Design review of a minibinder against a Thermoprotei zinc/iron-chelating domain-containing protein

The target was a zinc/iron-chelating domain-containing protein from Thermoprotei, possibly a single domain of it.

Target sequence: MVTKSVGRGEVTFKCYRCAHCCFFTNPSDYPIVLEEEVEALRKLARERGIKVEFIKLTPPFYLWVIKGFCPFYDIRNRRCSIHSSKPTSCSMYPLILNVVTGEVSVSLLCDWVKENFSEVAASNPVTVFPNEFSKVIKLFKRLRSSKGGSSEQ

Starting binder sequence: PPFRIRNLKDEAEKVDLSEYARYPGFRRALENAESVEIFVFEDPDGERFLVIVIRTRDGDVHTFIFPLPN

Modelled complex:
Amino acid sequence: MVTKSVGRGEVTFKCYRCAHCCFFTNPSDYPIVLEEEVEALRKLARERGIKVEFIKLTPPFYLWVIKGFCPFYDIRNRRCSIHSSKPTSCSMYPLILNVVTGEVSVSLLCDWVKENFSEVAASNPVTVFPNEFSKVIKLFKRLRSSKGGSSEQ
Amino acid sequence: PPFRIRNLKDEAEKVDLSEYARYPGFRRALENAESVEIFVFEDPDGERFLVIVIRTRDGDVHTFIFPLPN
């Protein structure tokens, strides 16, 4: 009898380099970036002759408008060409933080997630995605910092 | 050394879930909950966070992160 490939041990995320985190056809999937990340992205874009577009949201957030492949995605090597300088929301993929509700969800566009969905759905994302969840915490702390500052008046 | 979040099980037992019912997504998940798991994590700076995992009766899993004041 063959059952799930997920065994008795913990399953841990491993990126298949499937590119779904860097390809965008639905505006609801555009990355949220922090205001301090926008200038870094613009600088990298200028250095490479690339155009980038952002829509300002409630501070400190911007929406990064990407149609099709992210301009920093290296198709030949199947990786982000700015891997060491990724925005927080990109580095936490496939985890998604809804900054309004506090809900943490998992992108079903990720091939590893699709292949391992039954284990992912049954598990705590902290144990399945330890590195990515630390980035969710980083984003969450930035959100708190912004709101906490305003609460003191 | 990599950034690590510690799970503080004893602190998780003290959490009052009604404090979070003002969030509509959380309230809906809790109203349909089959099980609830609560994790209190502490980062190296001593800052604490709630992670609440709700399995609803329809089989879905919903995960929420909230601040936890010291």
């Amino acid at each position: 009898m063959v059952t799930k490939s997920v065994g008795r041990g913990e399953v841990t995320f491993k990126c298949y380099r499937c590119a779904h985190c860097c390809f965008f056809t639905n505006p609801s999937d555009y990355p949220i970036v922090l205001e301090e990340e926008v200038e870094a992205l613009r600088k990298l874009a200028r250095e490479r002759g690339i155009k980038v577009e952002f829509i300002k949201l409630t501070p400190p957030f911007y929406l990064w408008v990407i149609k099709g492949f992210c301009p920093f995605y290296d198709i030949r090597n199947r990786r982000c060409s700015i891997h060491s300088s990724k925005p927080t929301s990109c580095s936490m993929y496939p985890l998604i933080l809804n900054v309004v509700t506090g809900e943490v969800s998992v992108s079903l566009l990720c091939d590893w997630v699709k292949e391992n969905f039954s284990e992912v759905a049954a598990s705590n994302p902290v144990t399945v995605f330890p590195n990515e969840f630390s980035k969710v915490i980083k984003l969450f702390k930035r959100l708190r910092s912004s709101k906490g500052g305003s609460s003191e008046q | 050394p990599p950034f690590r979040i510690r799970n503080l099980k004893d602190e998780a037992e003290k959490v009052d879930l009604s404090e979070y019912a003002r969030y509509p997504g959380f309230r809906r998940a809790l109203e349909n909950a089959e099980s609830v798991e609560i994790f209190v994590f502490e980062d190296p700076d001593g800052e604490r966070f709630l992670v609440i995992v709700i399995r609803t009766r329809d089989g879905d899993v919903h995960t929420f992160i909230f601040p936890l004041p010291n």

All structures and binding effects described here were computed, not measured.

The first variant, F64K, changed a phenylalanine on the third strand of the starting binder, which could not be placed reliably on the target. In predicted binding it outperformed the start and became the incumbent, the design on which further changes were made. K64 hydrogen-bonded to the backbone of target T101 and lay against E103, so a polar anchor may have helped settle the binder.

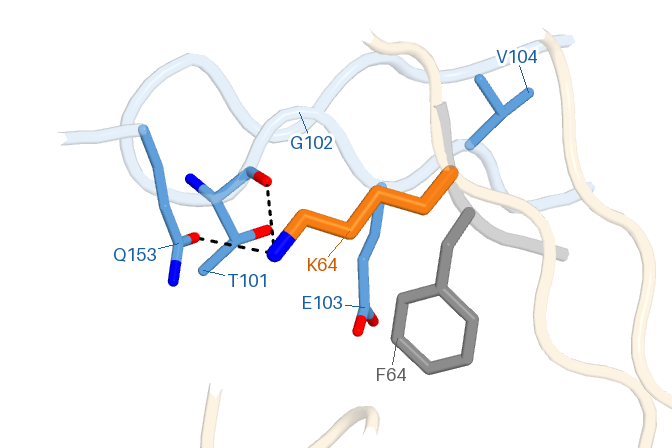
F64K near target T101 to V104, with the old side chain in gray, the new one in orange and target residues in blue. In every panel, a dashed line is a polar contact in that particular model; a bond that most other predictions lack is treated as absent in the text.

E47I replaced a second-strand glutamate that grazed target K141. Binding was expected to be weaker than the incumbent's, and the change was dropped. The binder no longer had a well-defined position, suggesting that even a loosely placed acid near that lysine was useful.

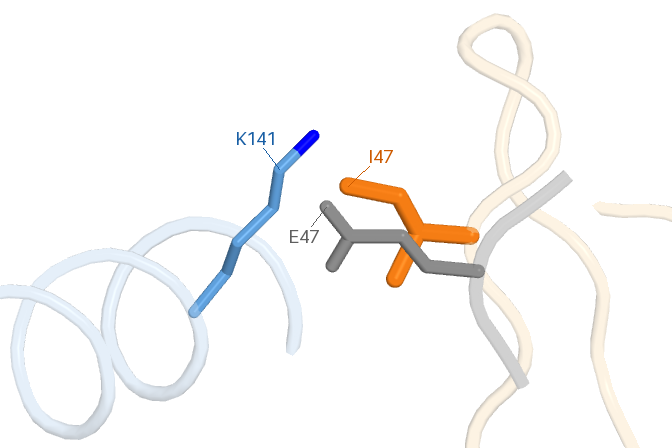
E47I beside target K141.

E37D shortened a first-strand glutamate that lightly brushed target V6 and N124. It appeared inconsequential for predicted binding, and E37 stayed. The aspartate made no lasting target contact, but there had probably been little to lose.

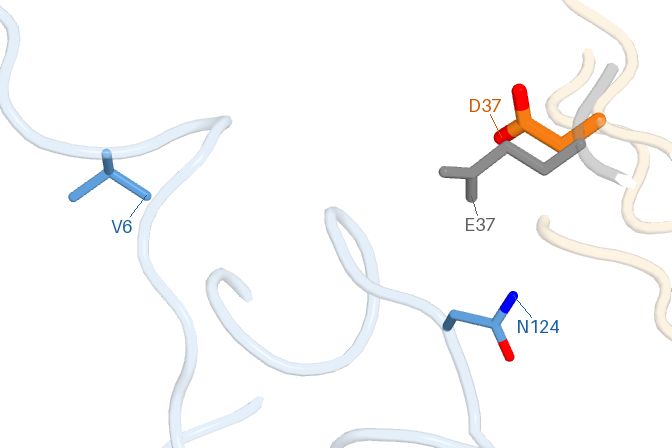
E37D with target V6 and N124.

E37S/E47L/V53I changed both of those glutamates, with their marginal contacts, along with second-strand V53, which rested on target N124. According to the prediction, the set made the binder far worse at holding the target, and it was discarded. No dependable binding arrangement emerged. Lost charge or extra bulk at position 53 could have contributed, but this variant could not separate them.

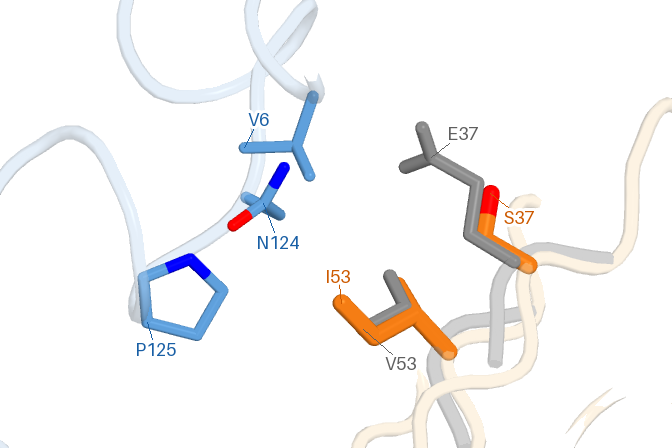
E37S and V53I laid onto the earlier design's pose, with target V6, N124 and P125.

E47L alone again removed the acid at the edge of target K141. The binder showed a loss in computed affinity relative to the incumbent, so E47 was retained. Like isoleucine, leucine left the placement uncertain, which pointed to the missing carboxylate more than to side-chain shape.

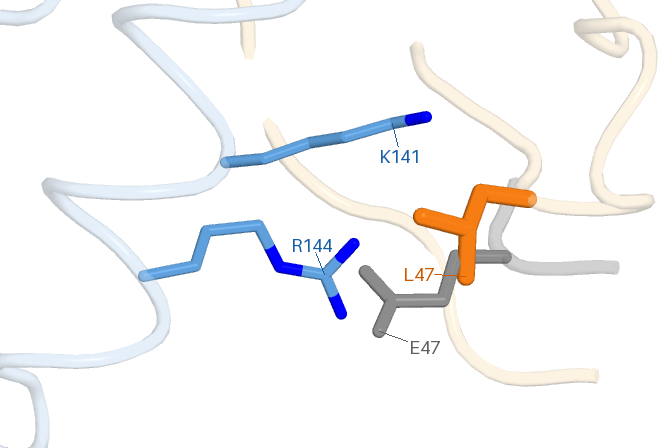
E47L near target K141 and R144.

D43N put an amide in place of a first-strand aspartate that formed a salt bridge with target K141. It greatly hindered predicted binding and was rejected. The complex could no longer be modelled with confidence. Since asparagine is nearly the same size as aspartate, the charge was probably what mattered.

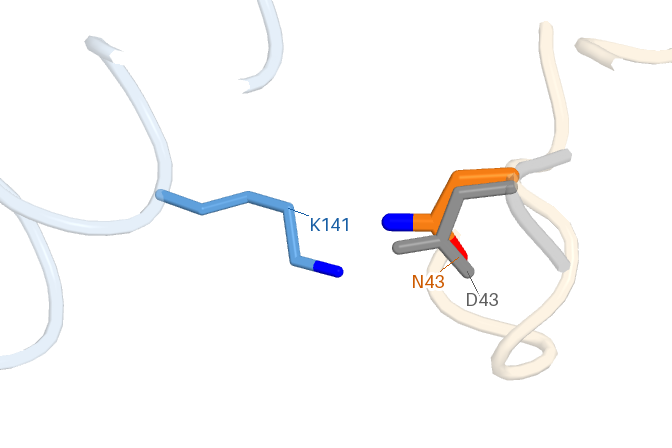
D43N laid onto the earlier design's pose, beside target K141.

K9R/F39I/V53A changed K9 on the first helix, which had no stable contact, first-strand F39, which lay on target N124 and V126, and V53, which also met N124. The set far outperformed the incumbent in predicted binding and replaced it. R9 lay against target V6 and hydrogen-bonded to the G7 backbone, despite the like charge of target R8 nearby. I39 touched target G7, N124, V126 and T127, while A53 still met N124. Binder A12 gained contact with target V6, and binder E34 and S35 with target T3, although binder F3 left target I137. Smaller side chains may have let the sheet sit closer, but this variant alone credited no single change.

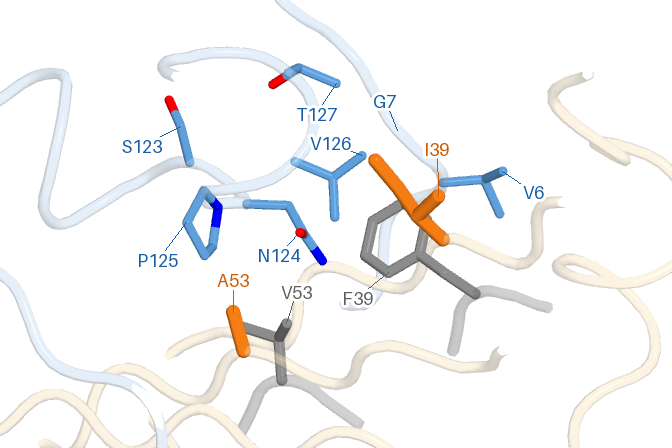
F39I and V53A with target V6, G7 and S123 to T127.

E47D shortened the glutamate, which by then formed salt bridges with target K141 and R144. Binding was expected to be on par with the incumbent's, and E47 remained. D47 kept the bridge to K141 but not R144, and binder R9 lost its hydrogen bond to target G7. An acid able to reach K141 seemed sufficient.

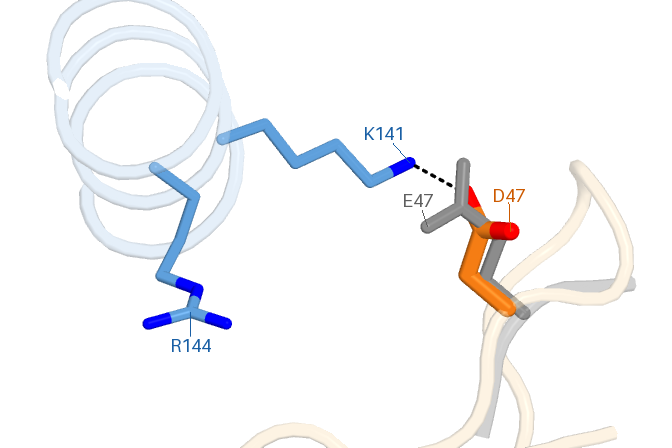
E47D with target K141 and R144.

E34K reversed the charge of a first-strand residue whose backbone paired with that of target T3. It appeared detrimental to predicted binding and was not kept. The pairing survived, while binder E37 traded its hydrogen bond to target S5 for one to the N124 backbone. The local contacts did not explain the loss.

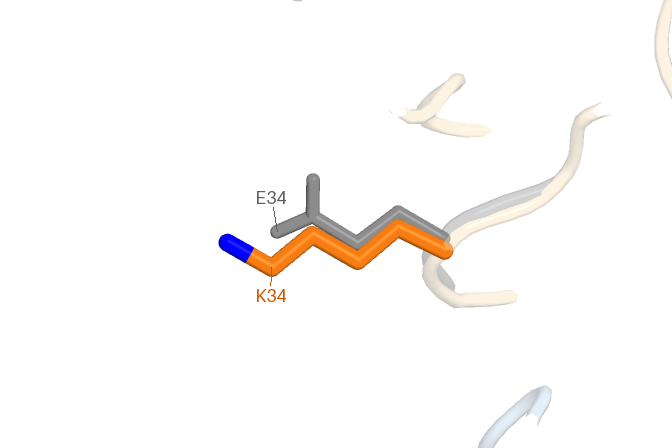
E34K, with no target residue close enough to be drawn.

F66L changed a third-strand phenylalanine with no persistent target contact. The prediction made this binder much worse at holding the target, so F66 stayed. Leucine made no steady contact either, but binder R9, S35 and E37 lost interactions with target G7, T3 and S5, respectively. The ring may have supported the binder's own fold.

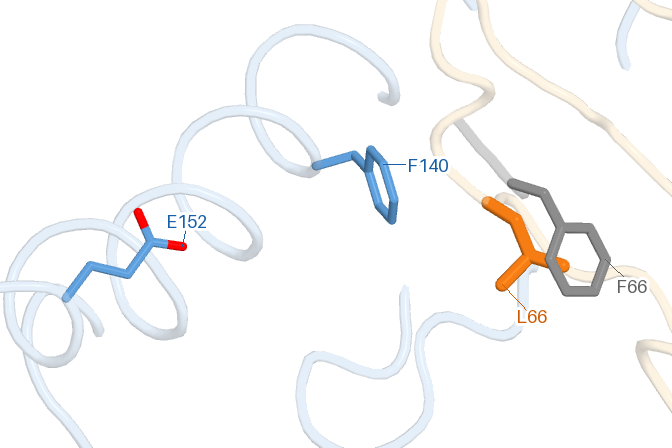
F66L with target F140 and E152.

E13Y placed an aromatic ring on the first helix, where glutamate had rested against target V6. The binder showed a large loss in computed affinity, and the change was abandoned. Y13 only skimmed target V2, the binder shifted, and its R9 and A12 both came off V6. Tyrosine was probably too bulky for this part of the interface.

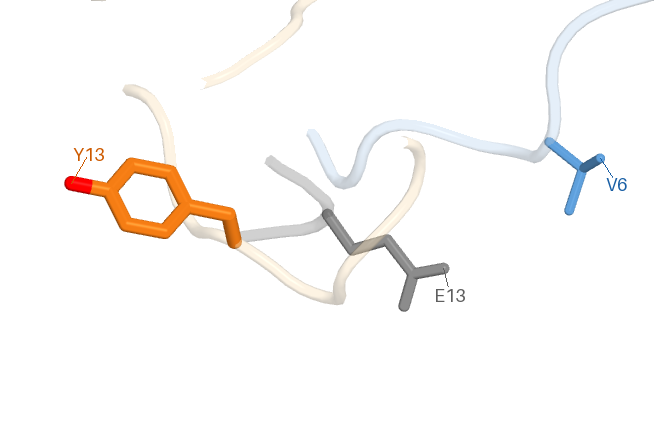
E13Y beside target V6.

I65L altered a third-strand residue nestled among target V104, F133, I137 and F140. It severely hindered modelled binding, and I65 was retained. Leucine gained a backbone hydrogen bond with target G102 but lost V104, while binder S35 and E37 lost contacts on the first strand. This hydrophobic patch seemed to need isoleucine's particular branching.

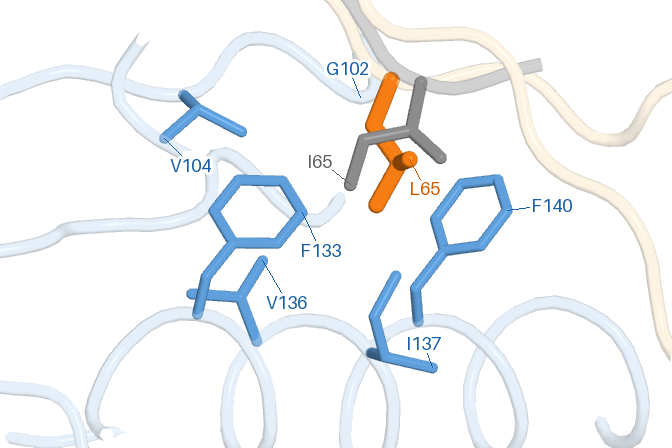
I65L among target G102, V104, F133, I137 and F140.

A53V restored the original valine where alanine sat against target N124. In predicted standing it fell far below the incumbent, which kept A53. Valine made only glancing contact with target N124 and P125, and binder R9 and E13 lost their hold on target V6. This reversal isolated alanine as important to the earlier triple change, probably because its small size allowed a close approach.

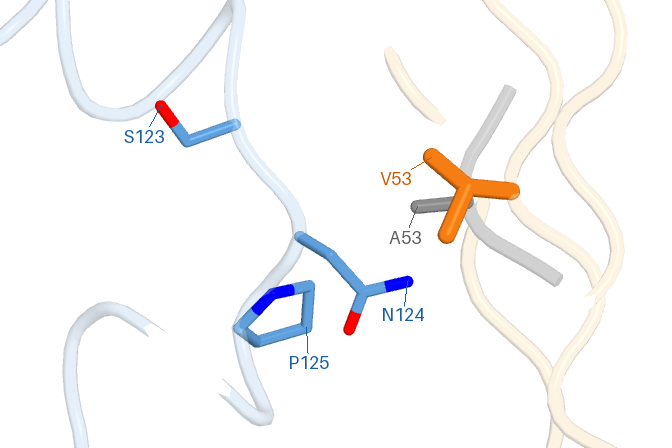
A53V with target S123, N124 and P125.

E37N changed a glutamate that now hydrogen-bonded to target S5, lay against S123 and N124, and bonded to N124 through its own backbone. Binding was expected to be stronger than the incumbent's, and this variant took over. Asparagine made the same contacts, so they did not explain the gain. A short neutral amide may have been easier to bury than an acid, consistent with the earlier lack of benefit from aspartate.

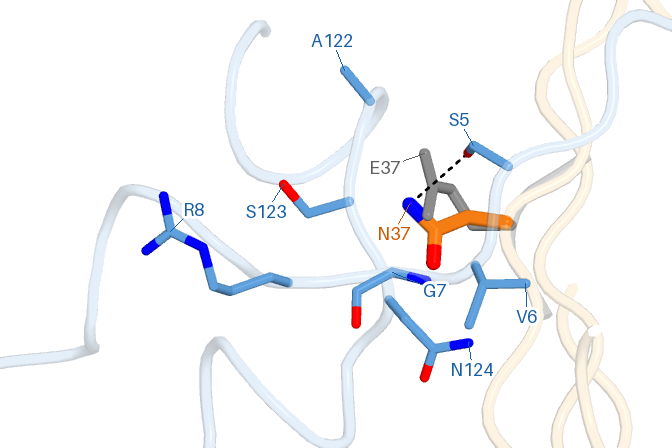
E37N with target S5 to R8 and A122 to N124.

F41Y/R55G/K64S changed a residue on each strand. F41 had lain on target V126, F133 and I137, R55 had touched target A121, and K64 had bonded to the target T101 backbone. Together they appeared to make no difference to predicted binding and were not adopted. Y41 kept the same partners, while G55 and S64 only grazed target A121 and E103, respectively. Binder N37 and V61 gained contacts as A12 and E13 left target V6, so gains and losses may have cancelled.

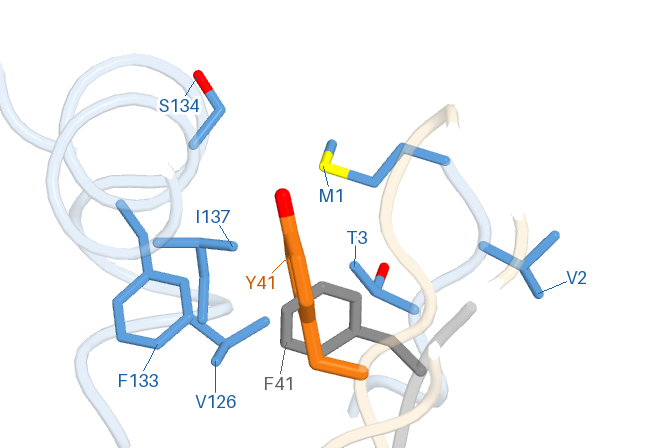
F41Y with target residues including V126, F133 and I137.

T63W enlarged a third-strand threonine that paired backbones with target V104 and nestled against V104 and P125. By the prediction, it left the binder far less able to hold the target, and T63 stayed. Tryptophan kept those contacts and also reached target L95, V106 and V120, but binder I39 lost target V126 and T127, and R9 lost a hydrogen bond to target V6. The large ring probably pried other parts of the interface apart.

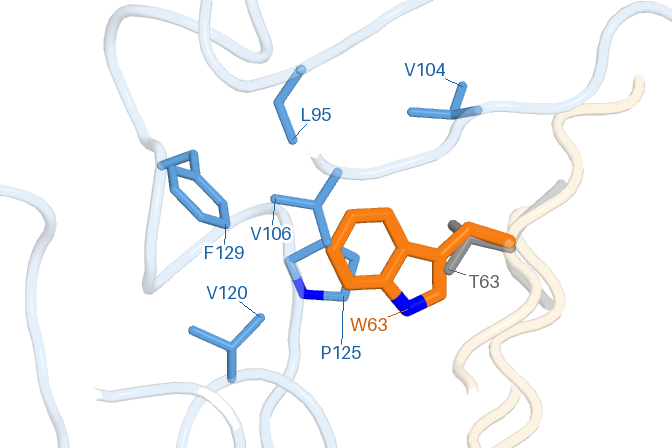
T63W among target L95, V104, V106, V120 and P125.

K64F restored the starting phenylalanine in place of the lysine bonded to the target T101 backbone. The binder showed a gain in computed affinity over the incumbent, and the change was kept. F64 and binder H62 both lay against target E103, binder V61 met target F117, and binder N37 gained a hydrogen bond to target N124, though I39 lost target T127. Since the opposite change had helped at the outset, the preference here apparently depended on how the rest of the binder was seated.

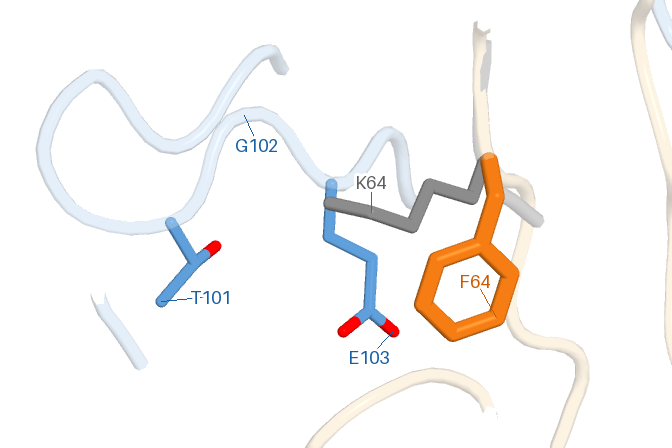
K64F beside target T101, G102 and E103.

That variant was the best overall. It differed from the start by K9R/E37N/F39I/V53A and was predicted to bind far better, with a confidently modelled interface.

Final binder sequence: PPFRIRNLRDEAEKVDLSEYARYPGFRRALENAESVNIIVFEDPDGERFLVIAIRTRDGDVHTFIFPLPN

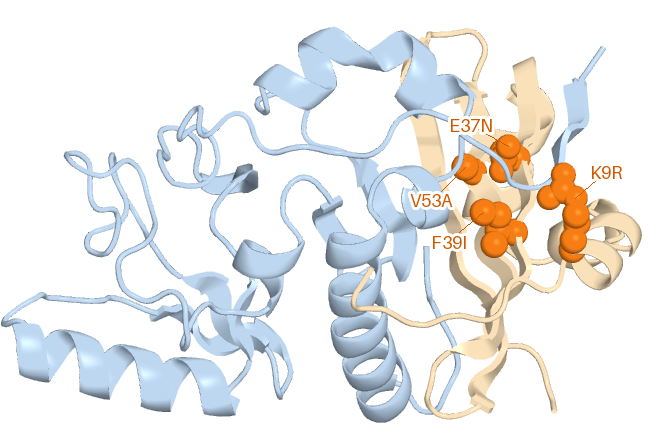
The final complex, with the target in pale blue, the binder in pale orange and side chains that differ from the start as orange spheres.

The predictions favored a binder that paired backbones with the target in separate places: E34, V36 and I38 with target T3, S5 and G7, and T63 with target V104. Around target N124 they favored compact side chains, above all alanine at binder position 53, along with a neutral amide at 37. Binder I39 and R9 belonged to the best design but were never tested alone. The target's hydrophobic F133, I137 and F140 were covered by binder F41, F49, V51 and I65, with isoleucine strongly preferred to leucine at 65. Target K141 called for acids, with aspartate at binder position 43 and either glutamate or aspartate at 47. Phenylalanine suited position 64 once the other changes were in place.

The changes to avoid, by the same predictions, were neutralizing either of those acids, adding bulk at binder positions 13, 53 or 63, and reversing the charge at 34. Binder F66 was also best kept, even though it made no steady contact with the target.